Designing a minibinder against shikimate kinase

The binder covers a mostly helical surface of shikimate kinase from Lactobacillaceae, where aromatic and leucine side chains lie among polar and charged ones.

Target sequence: MKTILVGFMGTGKTTIGELLAQNLQVPHFDLDQVIVEQTGWTINQLFERFGEKFFRNLEHQLLLDHLNKDGVLSTGGGTPVMNDNLTSLKQSQVPVVLLEASIETIFKRVSNNQTRPLVNQLNFQQLAKLKQQRSSRYYACADLVIATDDLSPTQISAKINRFLKQIKN

Starting minibinder, 82 residues: SLTPAEREAALERVATQQVIRLLRRKRAADENGERLSPEDLALLAGFGNLETARALGERQVREMKAEGDPEEEIEAARRAIQ

In silico complex, binder last:
């Protein structure tokens, strides 16, 4: 991988990942989408039918498989929460970029997304608590943190690209 | 030559590809109203943990009872995923 994007839901990991991959002329991978496409099951179905440990084992192995590929990898919001995934992200030589946003920005983006009904049931305080619970995991694996609230996708991609050029030198 | 860590990673990749194939087989079986063999069900359960084994076993036993399968076969399915 050229880089890995981590962050809470609603921070634009997929959108930024796609744009950055286009600019770098490499494939974009979304880890949740990789799981769905390879298995034929949705993420919710994997949790319901097989349990969280089963899903996290599968997620971990597909993460390891993709670390060695060329591309931009967008992770799920829960990916760094699992200890083996966090360890793999920290030990990898692949640069990890945290996409951050304020809870207000995340709540607005998530509330407008009709494809996530369970998240639409979370109130502002519940969403803020979940973000805070996960935040230390994101910062623990990040090599770059970008606050996205007031930046366009193009500006964010440009910041990441400058960072990637700097660490090659 | 592979280090012990590289050998373990290679074995885990092989096991994961087997699980992915079984997940696709399970999906196809569900779509056709069919059930996995006890052996395939046990392999899926072994990739997870006790929670996985209970979820798969309880679901399959419910489906077998609903279809009127013999009690002997239902009990064999229970044992295969323990």
């Amino acid at each position: 991988m050229k880089t890995i994007l981590v962050g809470f839901m609603g921070t634009g990991k997929t959108t930024i990942g796609e744009l950055l991959a286009q600019n770098l002329q490499v494939p974009h991978f979304d880890l949740d989408q990789v799981i769905v496409e390879q298995t034929g099951w949705t993420i919710n179905q994997l949790f319901e039918r097989f349990g969280e440990k089963f899903f996290r084992n599968l997620e971990h192995q597909l993460l390891l498989d993709h670390l060695n590929k060329d591309g931009v990898l967008s992770t799920g919001g829960g990916t760094p929460v699992m200890n083996d995934n966090l360890t793999s992200l920290k030990q990898s030589q692949v640069p990890v970029v945290l996409l951050e946003a304020s809870i207000e920005t995340i709540f607005k983006r998530v509330s407008n997304n009709q494809t996530r009904p369970l998240v639409n049931q979370l109130n502002f305080q519940q969403l803020a608590k979940l973000k805070q619970q996960r935040s230390s995991r994101y910062y623990a694996c990040a090599d770059l943190v970008i606050a996205t609230d007031d930046l366009s996708p193009t500006q964010i991609s440009a910041k990441i690209n400058r960072f990637l050029k700097q660490i090659k030198n | 030559s592979l280090t012990p860590a590289e050998r373990e990673a290679a074995l885990e990749r092989v096991a994961t590809q087997q699980v992915i194939r079984l997940l696709r087989r399970k999906r196809a079986a569900d779509e056709n109203g069919e059930r996995l063999s006890p052996e395939d069900l046990a392999l899926l359960a072994g990739f997870g943990n006790l929670e996985t084994a209970r979820a798969l076993g309880e679901r399959q036993v419910r489906e077998m009872k609903a279809e009127g399968d013999p009690e002997e076969e239902i009990e064999a399915a229970r044992r295969a995923i323990q």

All structures and outcomes here are computed, not measured. Each variant is built on and compared with the best design so far, initially the starting one. Residues belong to the binder unless assigned to the target. Mutations come in groups, so explanations are inferences.

1. Problem: How do E12Q, T16S and L23W affect binding? Solution: Unfavourably; predicted binding suffers greatly. In the starting helix 1, Glu12 and Thr16 contact target Gln61, while Leu23 nestles among target Thr39, Trp41, Leu46, Phe50 and Phe54. The variant cannot be placed reliably, perhaps because tryptophan overfills that pocket.

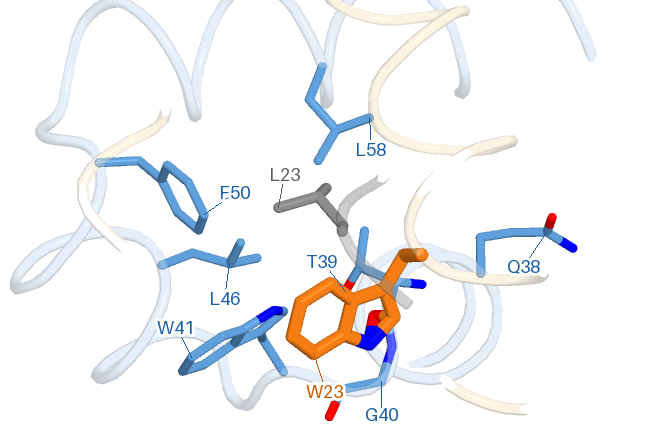
L23W (old side chain gray, new orange) with target Gln38, Thr39, Gly40, Trp41, Leu46, Phe50 and Leu58 in blue. The close-ups each come from a single predicted structure, whose polar contacts are dashed; only those that persist from model to model count as bonds in the text.

2. Problem: Does the E12H, V19W, R24S variant lose affinity? Solution: Yes, a large loss is predicted. In helix 1, Val19 originally rests on target Phe54, and Arg24 hydrogen-bonds to the backbone of target Glu37 and Gln38. No dependable complex emerges; crowding at 19 or shorter reach at 24 could be responsible.

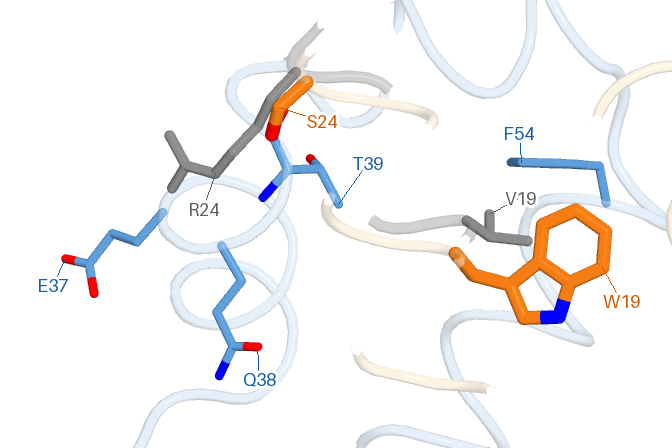
R24S and V19W with target Glu37, Gln38, Thr39 and Phe54.

3. Problem: Are N49Q, E51Y and R59W worth making? Solution: Probably not; binding is predicted to fall. Loop residue 49 loosens against target Lys53. In helix 3, Tyr51 makes no lasting contact, and Trp59 gives up arginine's contact with target Arg49. Lost packing may outweigh the relief of separating two positive charges.

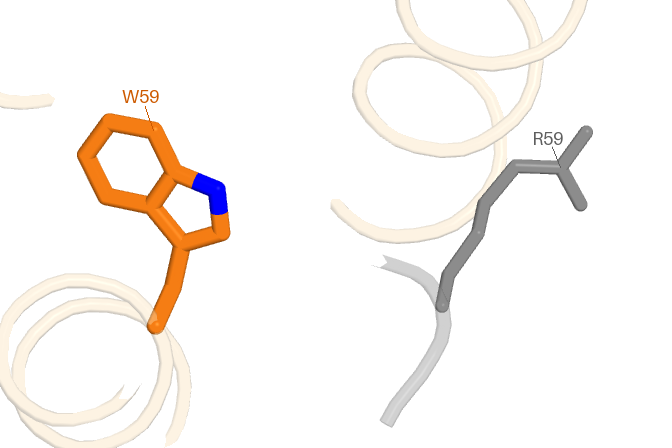
R59W, with the old binder laid onto the new pose.

4. Problem: What do R24S, G48I and N49Q do to binding? Solution: Modelled binding suffers severely, with no trustworthy placement. Serine probably cannot reach the target backbone as Arg24 does, and replacing flexible Gly48 may strain the loop beside target Asn57.

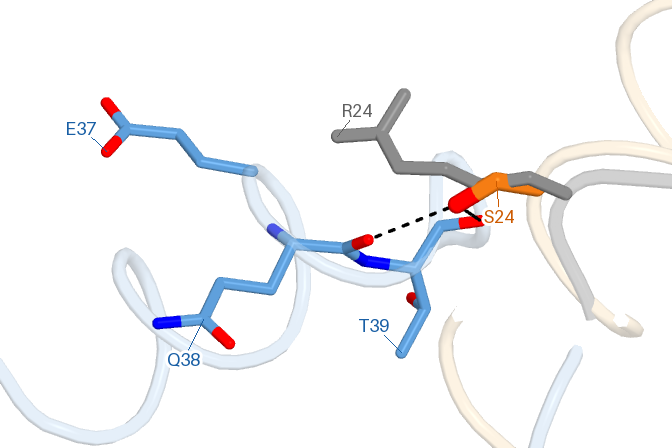
R24S with target Glu37, Gln38 and Thr39.

5. Problem: Do E12D and G48A cost affinity? Solution: Yes, predicted affinity drops. The shorter Asp12 loses the hydrogen bond to target Gln61, and Ala48, like glycine, only grazes target Asn57. Thr52 also leaves target Phe54, with nothing obvious to compensate.

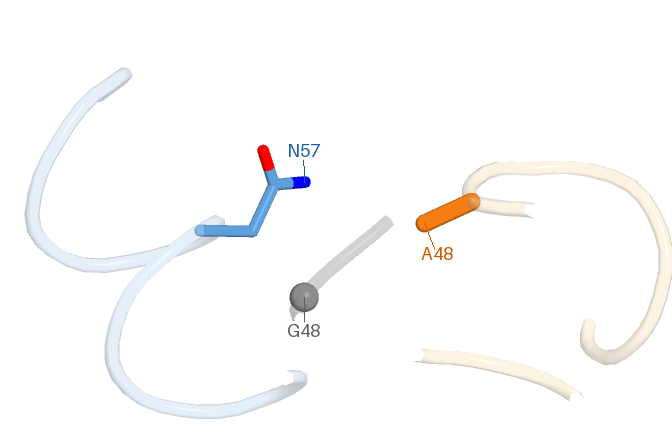
G48A with target Asn57, the old binder laid onto the new pose.

6. Problem: Is it worth trying F47Y, T52R and I81V? Solution: Probably, yes. A gain in binding is predicted, and all three are carried forward. In the loop, Tyr47 keeps phenylalanine's packing against target Phe54, Asn57 and Leu58, and hydrogen-bonds to the backbone of the last two. Arg52 loses threonine's contacts with target Phe50 and Phe54, and position 81 stays off the interface. Tyrosine may help, as may a new salt bridge from Arg13 to target Asp65.

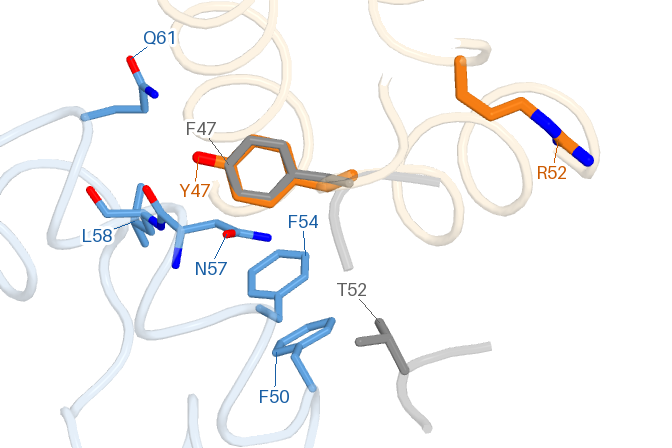
F47Y and T52R with target Phe50, Phe54, Asn57 and Leu58.

7. Problem: How would you characterise the effect of L23W, K26D and R27M? Solution: Very unfavourable for predicted binding. All three original helix 1 residues contact target Trp41, and their replacements cannot be located with confidence. Tryptophan at 23 is again suspect, though never tested alone.

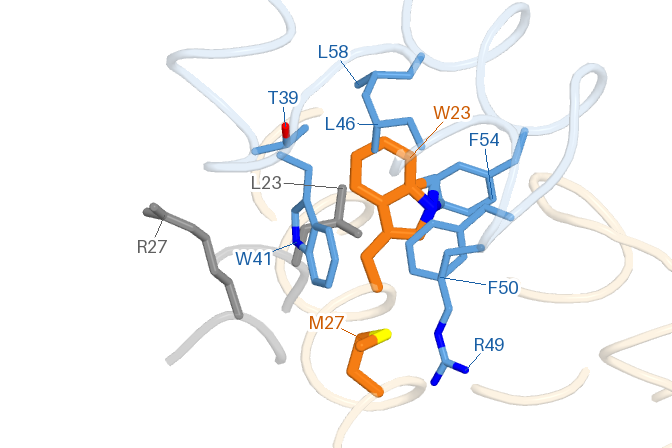
L23W and R27M with target Thr39, Trp41, Leu46, Arg49, Phe50 and Phe54.

8. Problem: Does the L23R, L44I variant lose affinity? Solution: Yes, the computed loss is large. Leu23 and helix 2's Leu44 both lean on target Phe54 beforehand; afterwards, no convincing complex forms. Burying arginine's charge in a greasy pocket is a likely penalty.

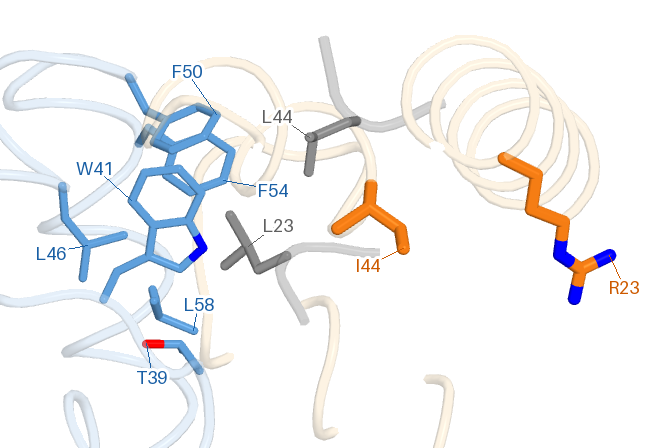
L23R and L44I laid onto the earlier pose, with target Trp41, Leu46, Phe50 and Phe54.

9. Problem: Would R13H and R52T be worthwhile? Solution: Probably, yes. Binding is expected to improve, and both are kept. In helix 1, His13 replaces the salt bridge to target Asp65 with a hydrogen bond. Position 52 returns to threonine without regaining steady contact. These contacts do not readily explain the gain.

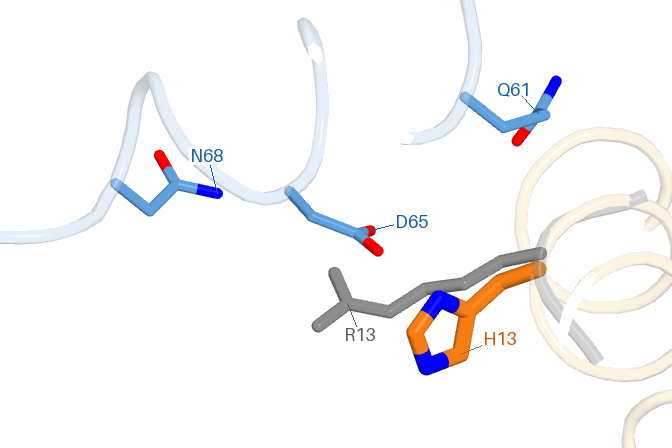
R13H with target Gln61, Asp65 and Asn68.

10. Problem: How do D30E, N49S and R79A affect binding? Solution: Unfavourably; predicted binding suffers. Glu30 preserves helix 1's salt bridge to target Arg49, Ser49 settles against target Lys53, and position 79 in helix 4 remains uninvolved. The contacts leave the decline unexplained.

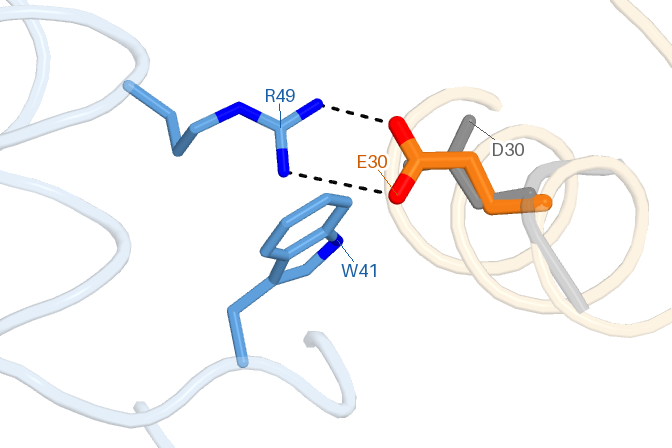
D30E with target Trp41 and Arg49.

11. Problem: Do H13R, R27K and L56I cost affinity? Solution: Yes, a steep fall is predicted. Arg13 only brushes target Asp65, Lys27 trades a hydrogen bond to target Gly40's backbone for one to target Gln45, and Ile56 gains contact with target Phe50. The original hydrogen bonds may be worth more than the new contacts.

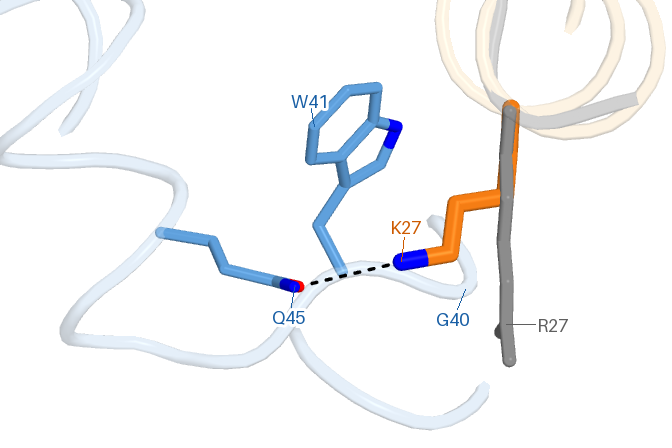
R27K with target Gly40, Trp41 and Gln45.

12. Problem: Are E12R and N49L worth making? Solution: Probably not as a pair; binding is predicted to fall sharply. Arg12 packs more closely against target Gln61, but Leu49 loses a light touch on target Lys53. Leu44 and Tyr47 both leave target Phe54, suggesting a disturbed loop.

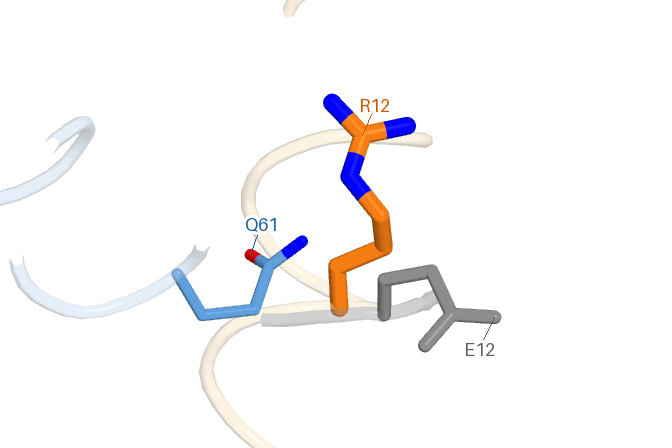
E12R with target Gln61.

13. Problem: What do T16L and R24T do to binding? Solution: Modelled binding suffers greatly. Leu16 extends beyond target Gln61 to target Leu62 and Asp65, but Thr24 loses the hydrogen bond to target Gln38's backbone. Ile20 and Leu23 also shed packing, so helix 1 may sit less snugly.

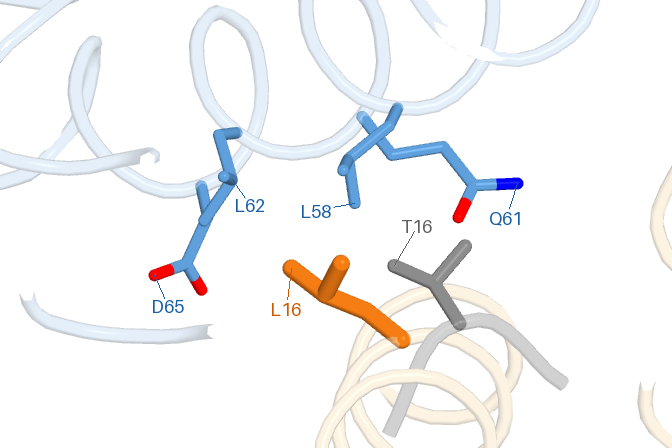
T16L with target Leu58, Gln61, Leu62 and Asp65.

14. Problem: Does the E12R, K26Q, K65E variant lose affinity? Solution: No, it gains predicted affinity and becomes the best design so far. Lys26 holds a positive charge near target Arg49; neutral Gln26 packs against that arginine and still contacts target Trp41. Arg12 only skims target Gln61, and Glu65 has no stable contact, so relieved repulsion is a plausible cause. E12R's presence here also casts suspicion on N49L in variant 12.

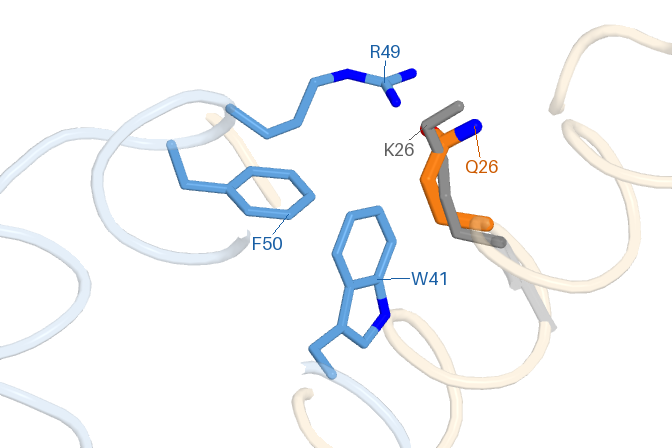
K26Q with target Trp41, Arg49 and Phe50.

15. Problem: Is it worth trying R12T and D30Q? Solution: Probably not; weaker binding is expected. Thr12 rests against target Gln61, while Gln30 exchanges the salt bridge with target Arg49 for contact with target Trp41. Gln26 also leaves that arginine. Losing the charge pair probably outweighs the added packing.

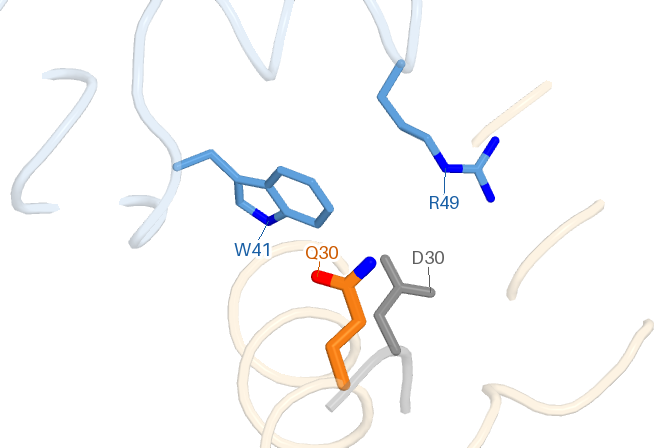
D30Q with target Trp41 and Arg49.

16. Problem: How would you characterise the effect of R27K, D30E and Y47R? Solution: Strongly unfavourable for computed binding. Glu30 retains the salt bridge, but Lys27 again switches its hydrogen bond from target Gly40 to target Gln45, and Arg47 loses target Leu58. A flexible, charged chain may substitute poorly for tyrosine's ring.

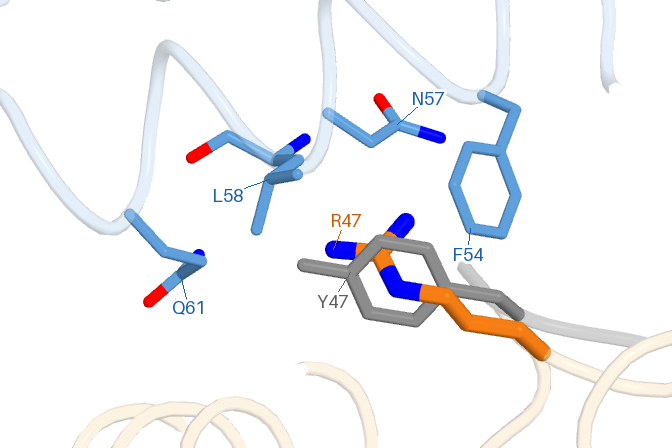
Y47R with target Phe54, Asn57, Leu58 and Gln61.

17. Problem: Do R24F and G48Q cost affinity? Solution: Yes, the predicted loss is large. Phe24 lies across target Gln38, Thr39 and Gly40, but its ring cannot donate arginine's hydrogen bond. Gln48 gains a hydrogen bond to target Lys53, while Ile20 loses target Leu58. Arginine's bond, glycine's flexibility or both may be missed.

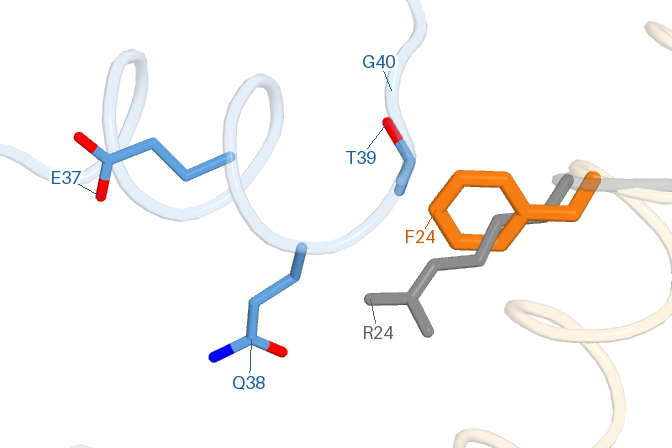
R24F with target Glu37, Gln38, Thr39 and Gly40.

18. Problem: Would D30N and Y47I be worthwhile? Solution: Probably not; binding is predicted to fall steeply. Neutral Asn30 forfeits the salt bridge to target Arg49. Ile47 keeps target Asn57 and Leu58 but loses target Phe54. Both charge pairing and aromatic packing plausibly matter.

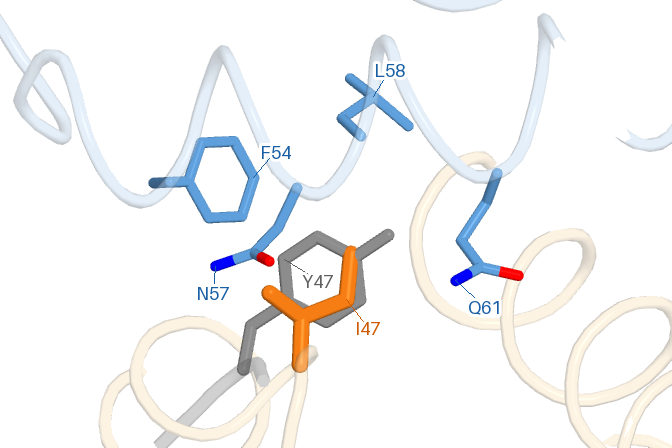
Y47I with target Phe54, Asn57, Leu58 and Gln61.

The best design overall is variant 14, predicted to bind far better than the start, with a confidently modelled interface. It carries E12R, R13H, K26Q, F47Y, K65E and I81V.

Final sequence: SLTPAEREAALRHVATQQVIRLLRRQRAADENGERLSPEDLALLAGYGNLETARALGERQVREMEAEGDPEEEIEAARRAVQ

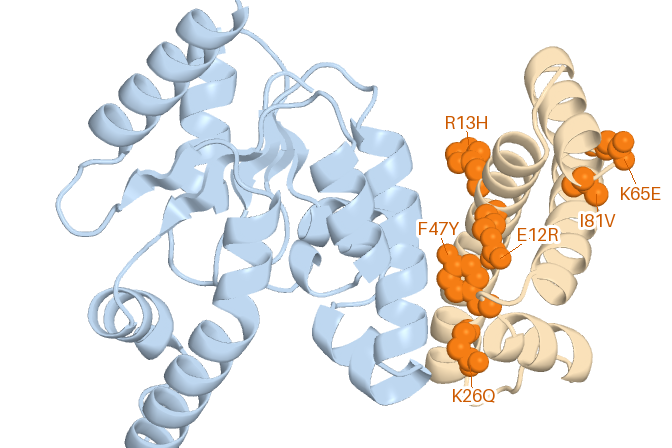
The final complex, with the target pale blue, the binder pale orange and side chains that differ from the start as orange spheres.

What does this target want from a binder? The predictions favour a closely fitted hydrophobic centre: Leu23 in the pocket formed by target Thr39, Leu46, Phe50 and Phe54, supported by Val19, Ile20 and Leu44. They also favour an aromatic residue at 47, lying across target Phe54, Asn57 and Leu58.

Around that centre, they favour histidine at 13 facing target Asp65, threonine at 16 against target Gln61, and arginines at 24 and 27 reaching the target's backbone. Beside target Arg49, the preferred pair is a neutral glutamine at 26 and an aspartate at 30.

Designs are predicted to bind less well when they put tryptophan or arginine at 23, replace Arg24, Arg27, Asp30 or Gly48, or remove the ring at 47, although none of these changes is tested alone. Several such variants gain contacts and still rank lower, so weigh each new contact against what it displaces.